Q: The target is a bacterial UspA domain-containing protein: MLKPASILVPTDFSEHSDKAFAEALDIAQQYKAKLYLLHVIHEDIHACGADYCLSDELMRQVEDNIYSGAKQSLQQQLEKFPQAKNVEVVTEVRRGVPAEQIIEVQEKKGIDLIVISPLGRTGLAKYFVGSVTKNVVKGAKSSVLIVR
The starting design is a 65-residue minibinder: PRFRELNMKKREYNGKIMYLVEDEDGRAFLLVEYLDDDDDDDDDDLTDDDLDEFFRMADEYLEQR

Here is the predicted structure of the unmutated complex.
Amino acid sequence: MLKPASILVPTDFSEHSDKAFAEALDIAQQYKAKLYLLHVIHEDIHACGADYCLSDELMRQVEDNIYSGAKQSLQQQLEKFPQAKNVEVVTEVRRGVPAEQIIEVQEKKGIDLIVISPLGRTGLAKYFVGSVTKNVVKGAKSSVLIVR
Amino acid sequence: PRFRELNMKKREYNGKIMYLVEDEDGRAFLLVEYLDDDDDDDDDDLTDDDLDEFFRMADEYLEQR
Repeated sequence: MLKPASILVPTDFSEHSDKAFAEALDIAQQYKAKLYLLHVIHEDIHACGADYCLSDELMRQVEDNIYSGAKQSLQQQLEKFPQAKNVEVVTEVRRGVPAEQIIEVQEKKGIDLIVISPLGRTGLAKYFVGSVTKNVVKGAKSSVLIVR
Repeated sequence: PRFRELNMKKREYNGKIMYLVEDEDGRAFLLVEYLDDDDDDDDDDLTDDDLDEFFRMADEYLEQR
């Protein structure tokens, strides 16, 4: 029976993830669940590429800008969805492999339900399920609701 | 309840059950439930092919109703 106390919503700021967030907000409001809105920065910032290395100081500044941008984008998502005012929403930014970070957050926070879109930013085929979603379904120790 | 189970054959894998649900507005969603009783390292784990097959079954079911 789907009666979550806590919900995790990964977002890549796409229309697809927006649908998952909207649905999760409705669920959280109905069950008075806490909602975590998570963005995973999936980047290999070139500390040393084939032909160059950034200094430690420049590298830190690049990372800070990326984190600050992600935090700003999460706040904009909250403002984009007026329903969020009726729900306890916590935003979070992580860095790493998206599916691994989603599963880690689910386990560490004891998330009851993951609400996720089957498509990422480049959703090329209707009804296709991306690798992040497949890996989350295979690895998560919670219920997963897939919102198209 | 917010969701009701649709009448499509469930797929059961070690530790997981996959099936379709529908909300009050008639929107369908895939629900994967985690059954907290088995070892995560079991050889019968859910595969990408199993997921792709289930999604195809779900699409076919939804087109017919």
How does it sit?

A: Structures and binding outcomes here all come from computation, not measurement. The binder's third strand pairs with a target strand, Leu30 and Val32 making backbone hydrogen bonds to the target's Ile146 and Val144. On one side, binder Arg2, Phe3 and Phe29 meet target residues including Glu23, Ile27 and Leu145. On the other, the binder's helix sets Leu51 against target Val137 and Phe55 against Val129 and Ile146, with nearby aspartates pairing with target Lys134, Lys138 and Arg148.

Q: What does K16F+D48Q+F55V do to the binder?

A: It makes a far poorer predicted binder. Position 16 loses hydrogen bonds to the target's backbone, Gln48 gives up the salt bridge to target Lys138, and the small Val55 no longer reaches target Val129 or Ile146. Any of these could be responsible.

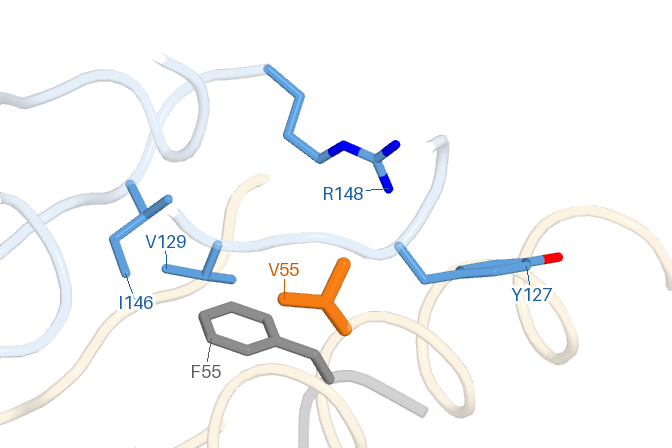
F55V near target Val129, Ile146 and Arg148, with the old side chain gray, the new one orange and target residues blue. Only one of the repeated predictions is pictured each time, with dashes for its possible hydrogen bonds; a bond that most other predictions lack is treated as absent in the text.

Q: And F3P+Y34Q+L51F?

A: This is expected to hurt badly. Pro3 abandons the target's hydrophobic Ile27 and Leu145, Gln34 loses target Ser142, and Phe51 shifts from the target's Lys134 and Val137 to Val129 and Ile146.

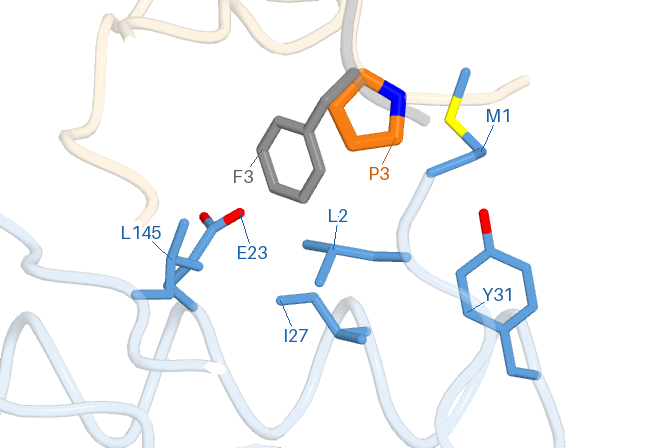
F3P near target Leu2, Ile27 and Leu145.

Q: What about F3Y+D59E?

A: The pair is predicted to be helpful, and this design becomes the current lead. Tyr3 keeps the ring's hydrophobic contacts and adds a hydrogen bond to target Glu23. The longer Glu59 retains the salt bridge to target Arg148 and reaches Tyr127, to which binder Glu63 now hydrogen-bonds. Both edits add without subtracting, so either may explain the gain.

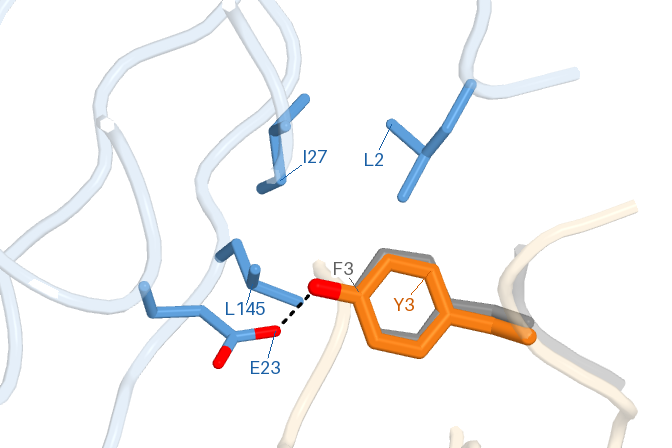
F3Y near target Glu23, Ile27 and Leu145.

Q: How does R2V+K16Q compare with that?

A: It is predicted to be harmless, but no better, so the current lead stays. Val2 loses salt bridges to target Glu23 and Asp26, while Gln16 keeps one hydrogen bond to the target's backbone. Binder Pro1 settles against target Asp26, Ile27 and Gln30, perhaps compensating.

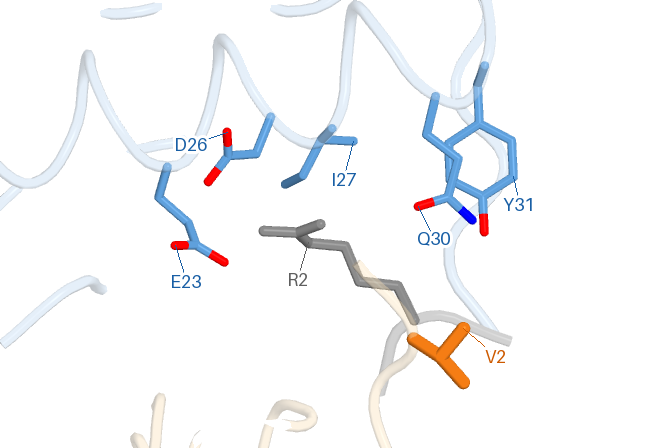
R2V near target Glu23, Asp26 and Gln30.

Q: What about L31M+L46I+F55M?

A: Predicted binding is about the same, and the edits are not kept. Met31 and Ile46 repeat their predecessors' contacts. Flexible Met55 stays on target Val129, trading Ile146 for Pro118, Tyr127 and Arg148.

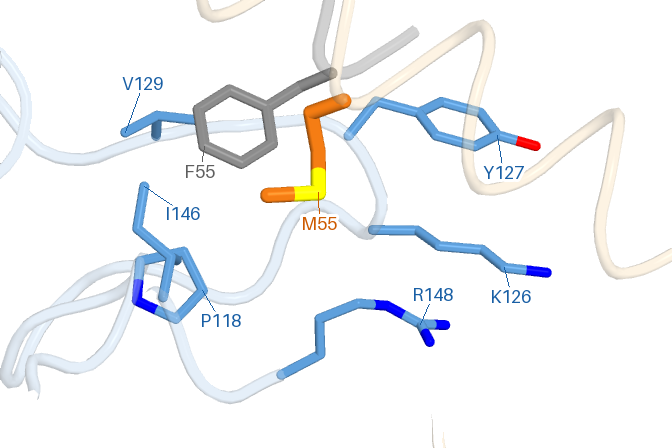
F55M near target Pro118, Val129 and Ile146.

Q: And L46A+E59V?

A: This design is a poorer predicted binder. Ala46 falls short of target Lys138, and uncharged Val59 cannot pair with target Arg148. New contacts from binder Tyr13 and Asn14 apparently do not make up the difference.

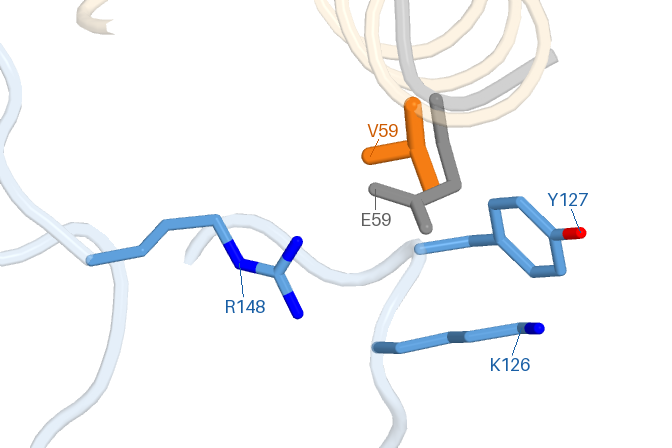
E59V near target Tyr127 and Arg148.

Q: What happens with L30I+D43L+F55M?

A: Together they are expected to help, and this is now the current lead. Ile30 preserves the pairing with target Ile146, and its branched side chain generally suits strands. Met55 rests against target Pro118, Val129 and Arg148. Leu43 makes no lasting contact but removes a charge from a very acidic loop. F55M also appeared in a neutral design, so it cannot simply take the credit.

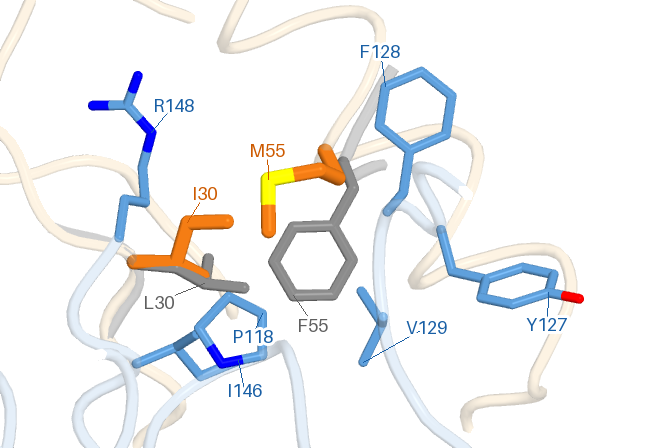
F55M and L30I near target Pro118, Val129, Ile146 and Arg148.

Q: How about R27K+D52L?

A: The pair is predicted to be harmless, though it is not carried forward. Lys27 loses the salt bridge to target Glu23, and Leu52 merely leans on target Lys134 instead of pairing with its charge. Those two bridges seem dispensable.

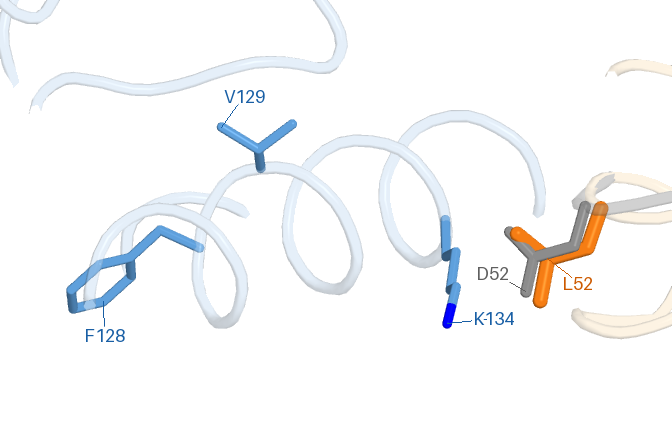
D52L near target Phe128, Val129 and Lys134.

Q: And V21Y+L51Y?

A: These are predicted to be very harmful. Tyr21 reaches target Met1, and Tyr51 still touches target Lys134 and Val137, yet binder Tyr3 slips off the target's Ile27 and Leu145. The added bulk may unseat the binder.

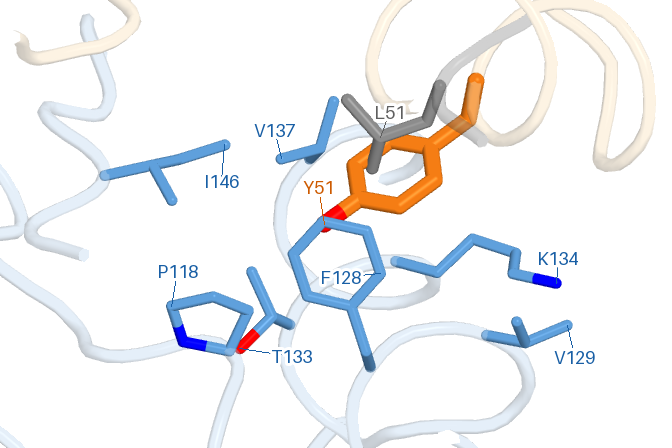
L51Y near target Lys134, Val137 and Ile146.

Q: What does Y3N+F29K do?

A: It is expected to hurt. Lys29 gains a salt bridge to target Glu23, but binder Arg2 loses its own, and Asn3 leaves the target's Ile27 and Leu145. A charge pair seems a poor trade for two rings on this largely hydrophobic surface.

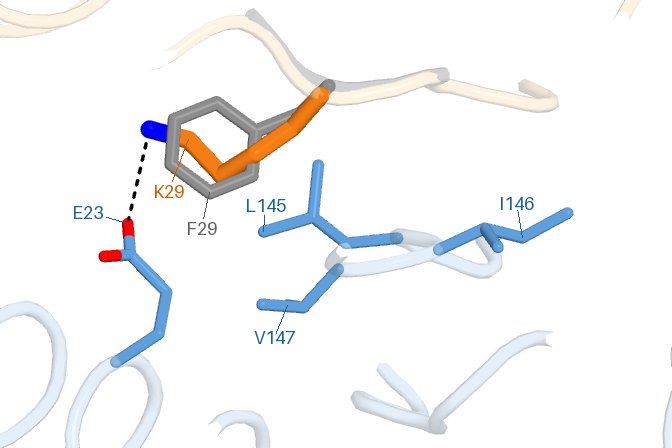
F29K near target Glu23, Leu145 and Val147.

Q: What about P1S+M55L?

A: The prediction is essentially unchanged, as is the current lead. Ser1, like proline, only grazes target Tyr31. Leu55 keeps target Val129 and swaps Pro118 and Arg148 for Tyr127 and Phe128, suggesting that this site accepts several sizeable hydrophobic side chains.

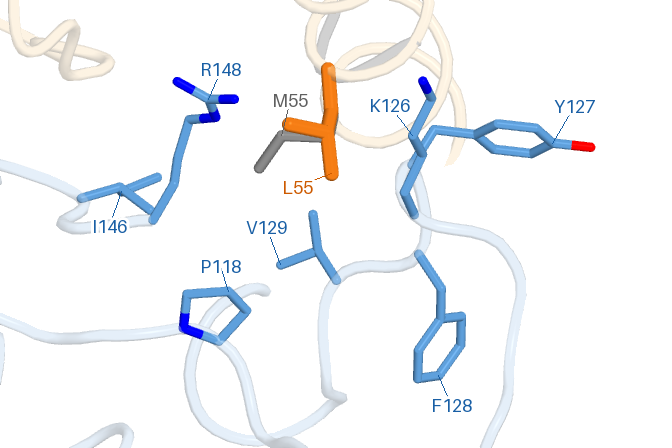
M55L near target Tyr127, Phe128 and Val129.

Q: And L31M+V32E?

A: The result is a far poorer predicted binder, with no reliable placement on the target. L31M was tolerated earlier, so suspicion falls on Glu32, which puts a charge where valine lay against target Val137.

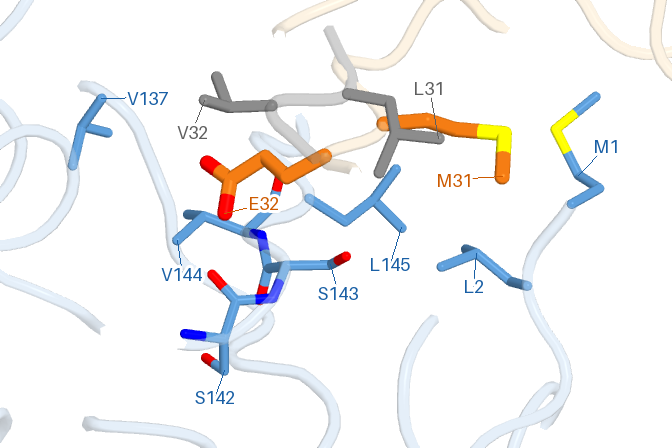
V32E and L31M, laid onto the earlier design's pose, near target Val137, Val144 and Leu145.

Q: How does A28L+I30E+E33D fare?

A: It is expected to hurt severely, and the binder's position is too uncertain to read contacts from. Residues 28 and 33 only brushed the target before, whereas Ile30 lay against target Ile146. A charge there is a plausible cause, though not an isolated one.

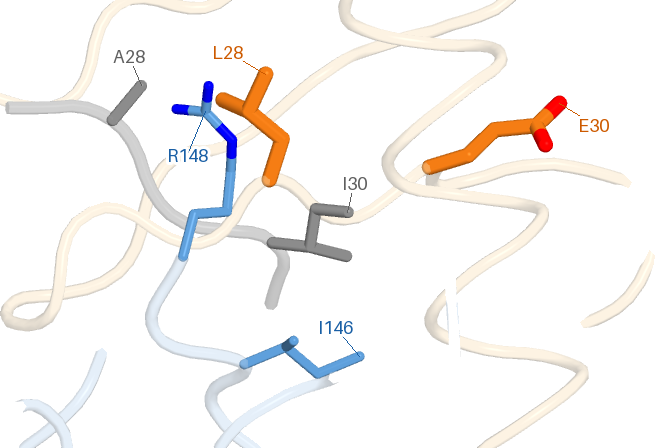
I30E and A28L, laid onto the earlier design's pose, near target Ile146 and Arg148.

Q: What about F29Y+L46S+L62Y?

A: The combination is predicted to be harmful. Tyr29 adds a hydrogen bond to target Glu23, but binder Arg27 loses its bridge to that residue. Ser46 lets go of target Val137, and Tyr62 remains peripheral. Both designs with a small residue at 46 fare worse, hinting that its bulk matters.

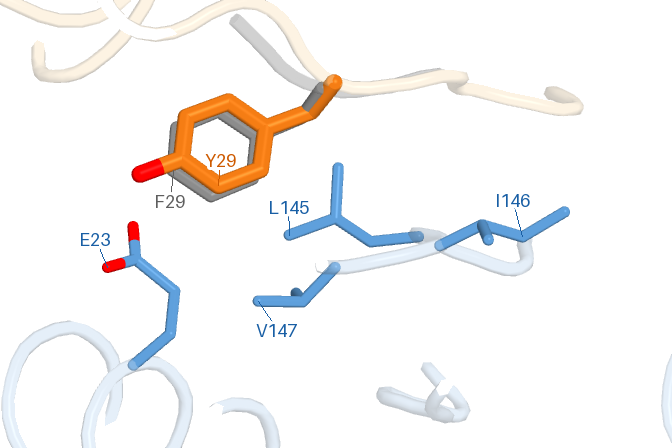
F29Y near target Glu23, Leu145 and Val147.

Q: And Y3W+F29R+L51W?

A: This is a much poorer predicted binder. Trp3 lacks tyrosine's hydrogen bond to target Glu23, and Arg29 takes over that glutamate from binder Arg2 and Arg27. Trp51 touches more of the target, adding Thr133 and Ile146, but more contact need not mean a better fit.

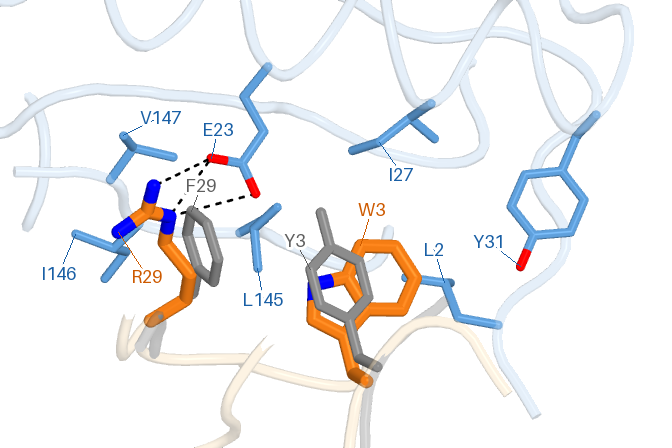
Y3W and F29R near target Glu23, Ile27, Leu145 and Val147.

Q: What does R2H+D48G+L62K do?

A: It is expected to hurt. His2 loses arginine's salt bridges, Gly48 loses the one to target Lys138, and Lys62 sits clear of the target. Since Arg2 was replaced harmlessly before, Gly48 is a likelier cause, especially as glycine also destabilizes helices.

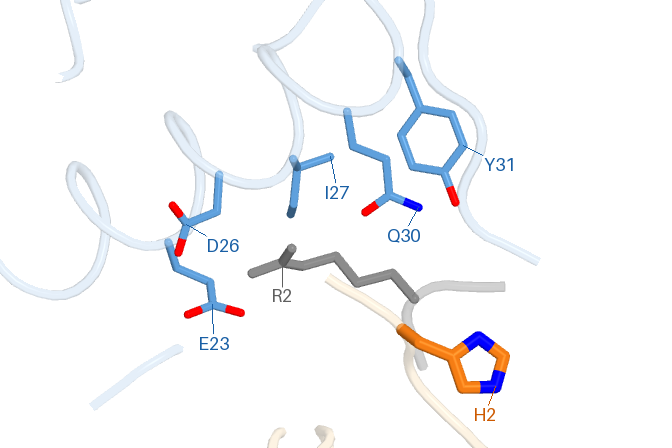
R2H near target Glu23, Asp26 and Gln30.

Q: How about R2Q+L51K?

A: The pair is predicted to be very harmful. Gln2 withdraws much as Val2 did, which points toward Lys51: it scarcely reaches target Val137 and brings a positive charge near target Lys134. With the three aromatic variants, this suggests that the site prefers leucine's size and hydrophobicity.

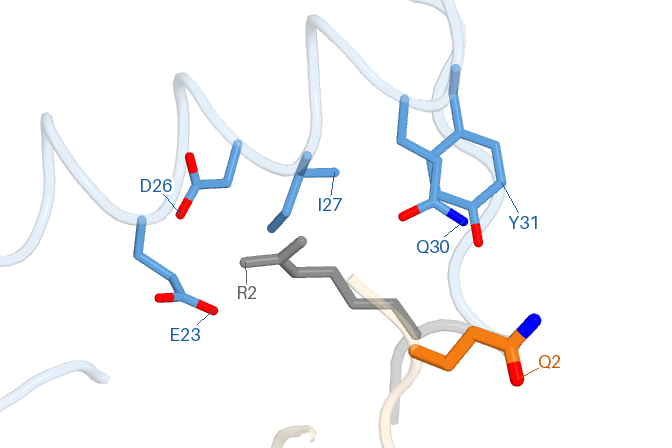
R2Q near target Glu23, Asp26 and Gln30.

Q: And R27L+I30S+M55T?

A: These are expected to hurt greatly, and no dependable arrangement of the complex emerges. Arg27's bridge seemed expendable earlier, so the likelier problem is that small, polar Ser30 and Thr55 replace the hydrophobic cover over target Ile146 and Val129.

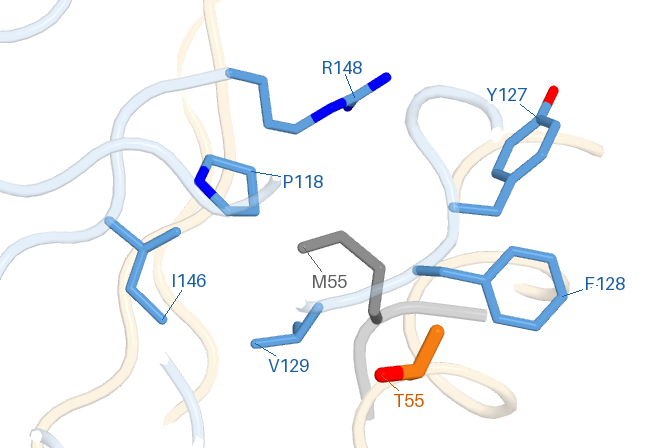
M55T near target Pro118, Val129 and Ile146.

Q: What about Y19P+L31M?

A: That design is a far poorer predicted binder. Met31 still meets target Leu145 and position 19 stays off the target, so the contacts explain little. Proline may distort the binder's second strand, which would fit Tyr3 losing target Ile27 and Leu46 losing target Val137.

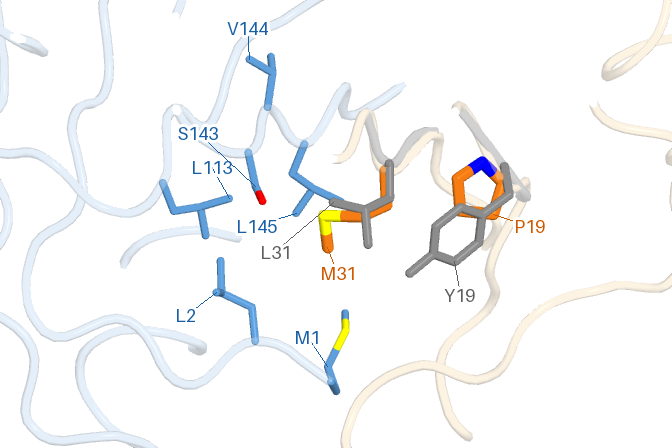
L31M and Y19P near target Met1, Leu2 and Leu145.

Q: Which design comes out best, and what does this target want?

A: The best carries F3Y+L30I+D43L+F55M+D59E and is a better predicted binder than the start, with a confidently modelled interface: PRYRELNMKKREYNGKIMYLVEDEDGRAFILVEYLDDDDDDDLDDLTDDDLDEFMRMAEEYLEQR

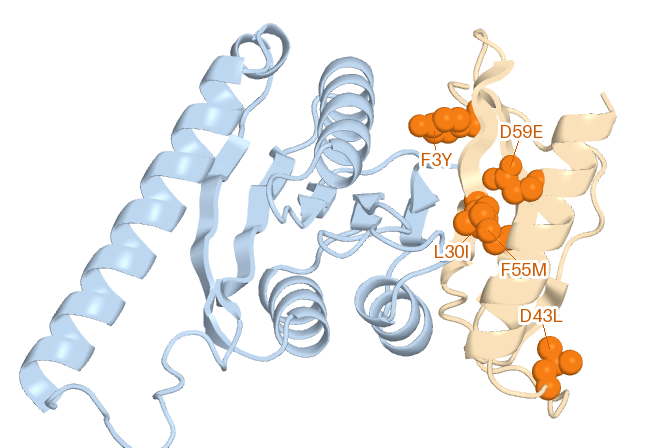
The final complex, with the target pale blue, the binder pale orange and side chains that differ from the start as orange spheres.

A: The predictions favor a binder strand paired with target Val144 and Ile146, with branched hydrophobic residues at binder positions 30 and 32. They favor tyrosine at 3 and phenylalanine at 29 around the target's Leu145, leucine at 51 against target Val137, methionine or leucine at 55 against target Val129, and a sizeable aliphatic residue at 46. Acids at 48 and 59, facing target Lys138 and Arg148, look worth keeping, while the salt bridges from 2, 27 and 52 seem optional.

Though drawn from combined edits, the pattern argues against charges at 29, 30 or 32, rings or lysine at 51, small residues at 3, 46 or 55, and proline in the binder's sheet.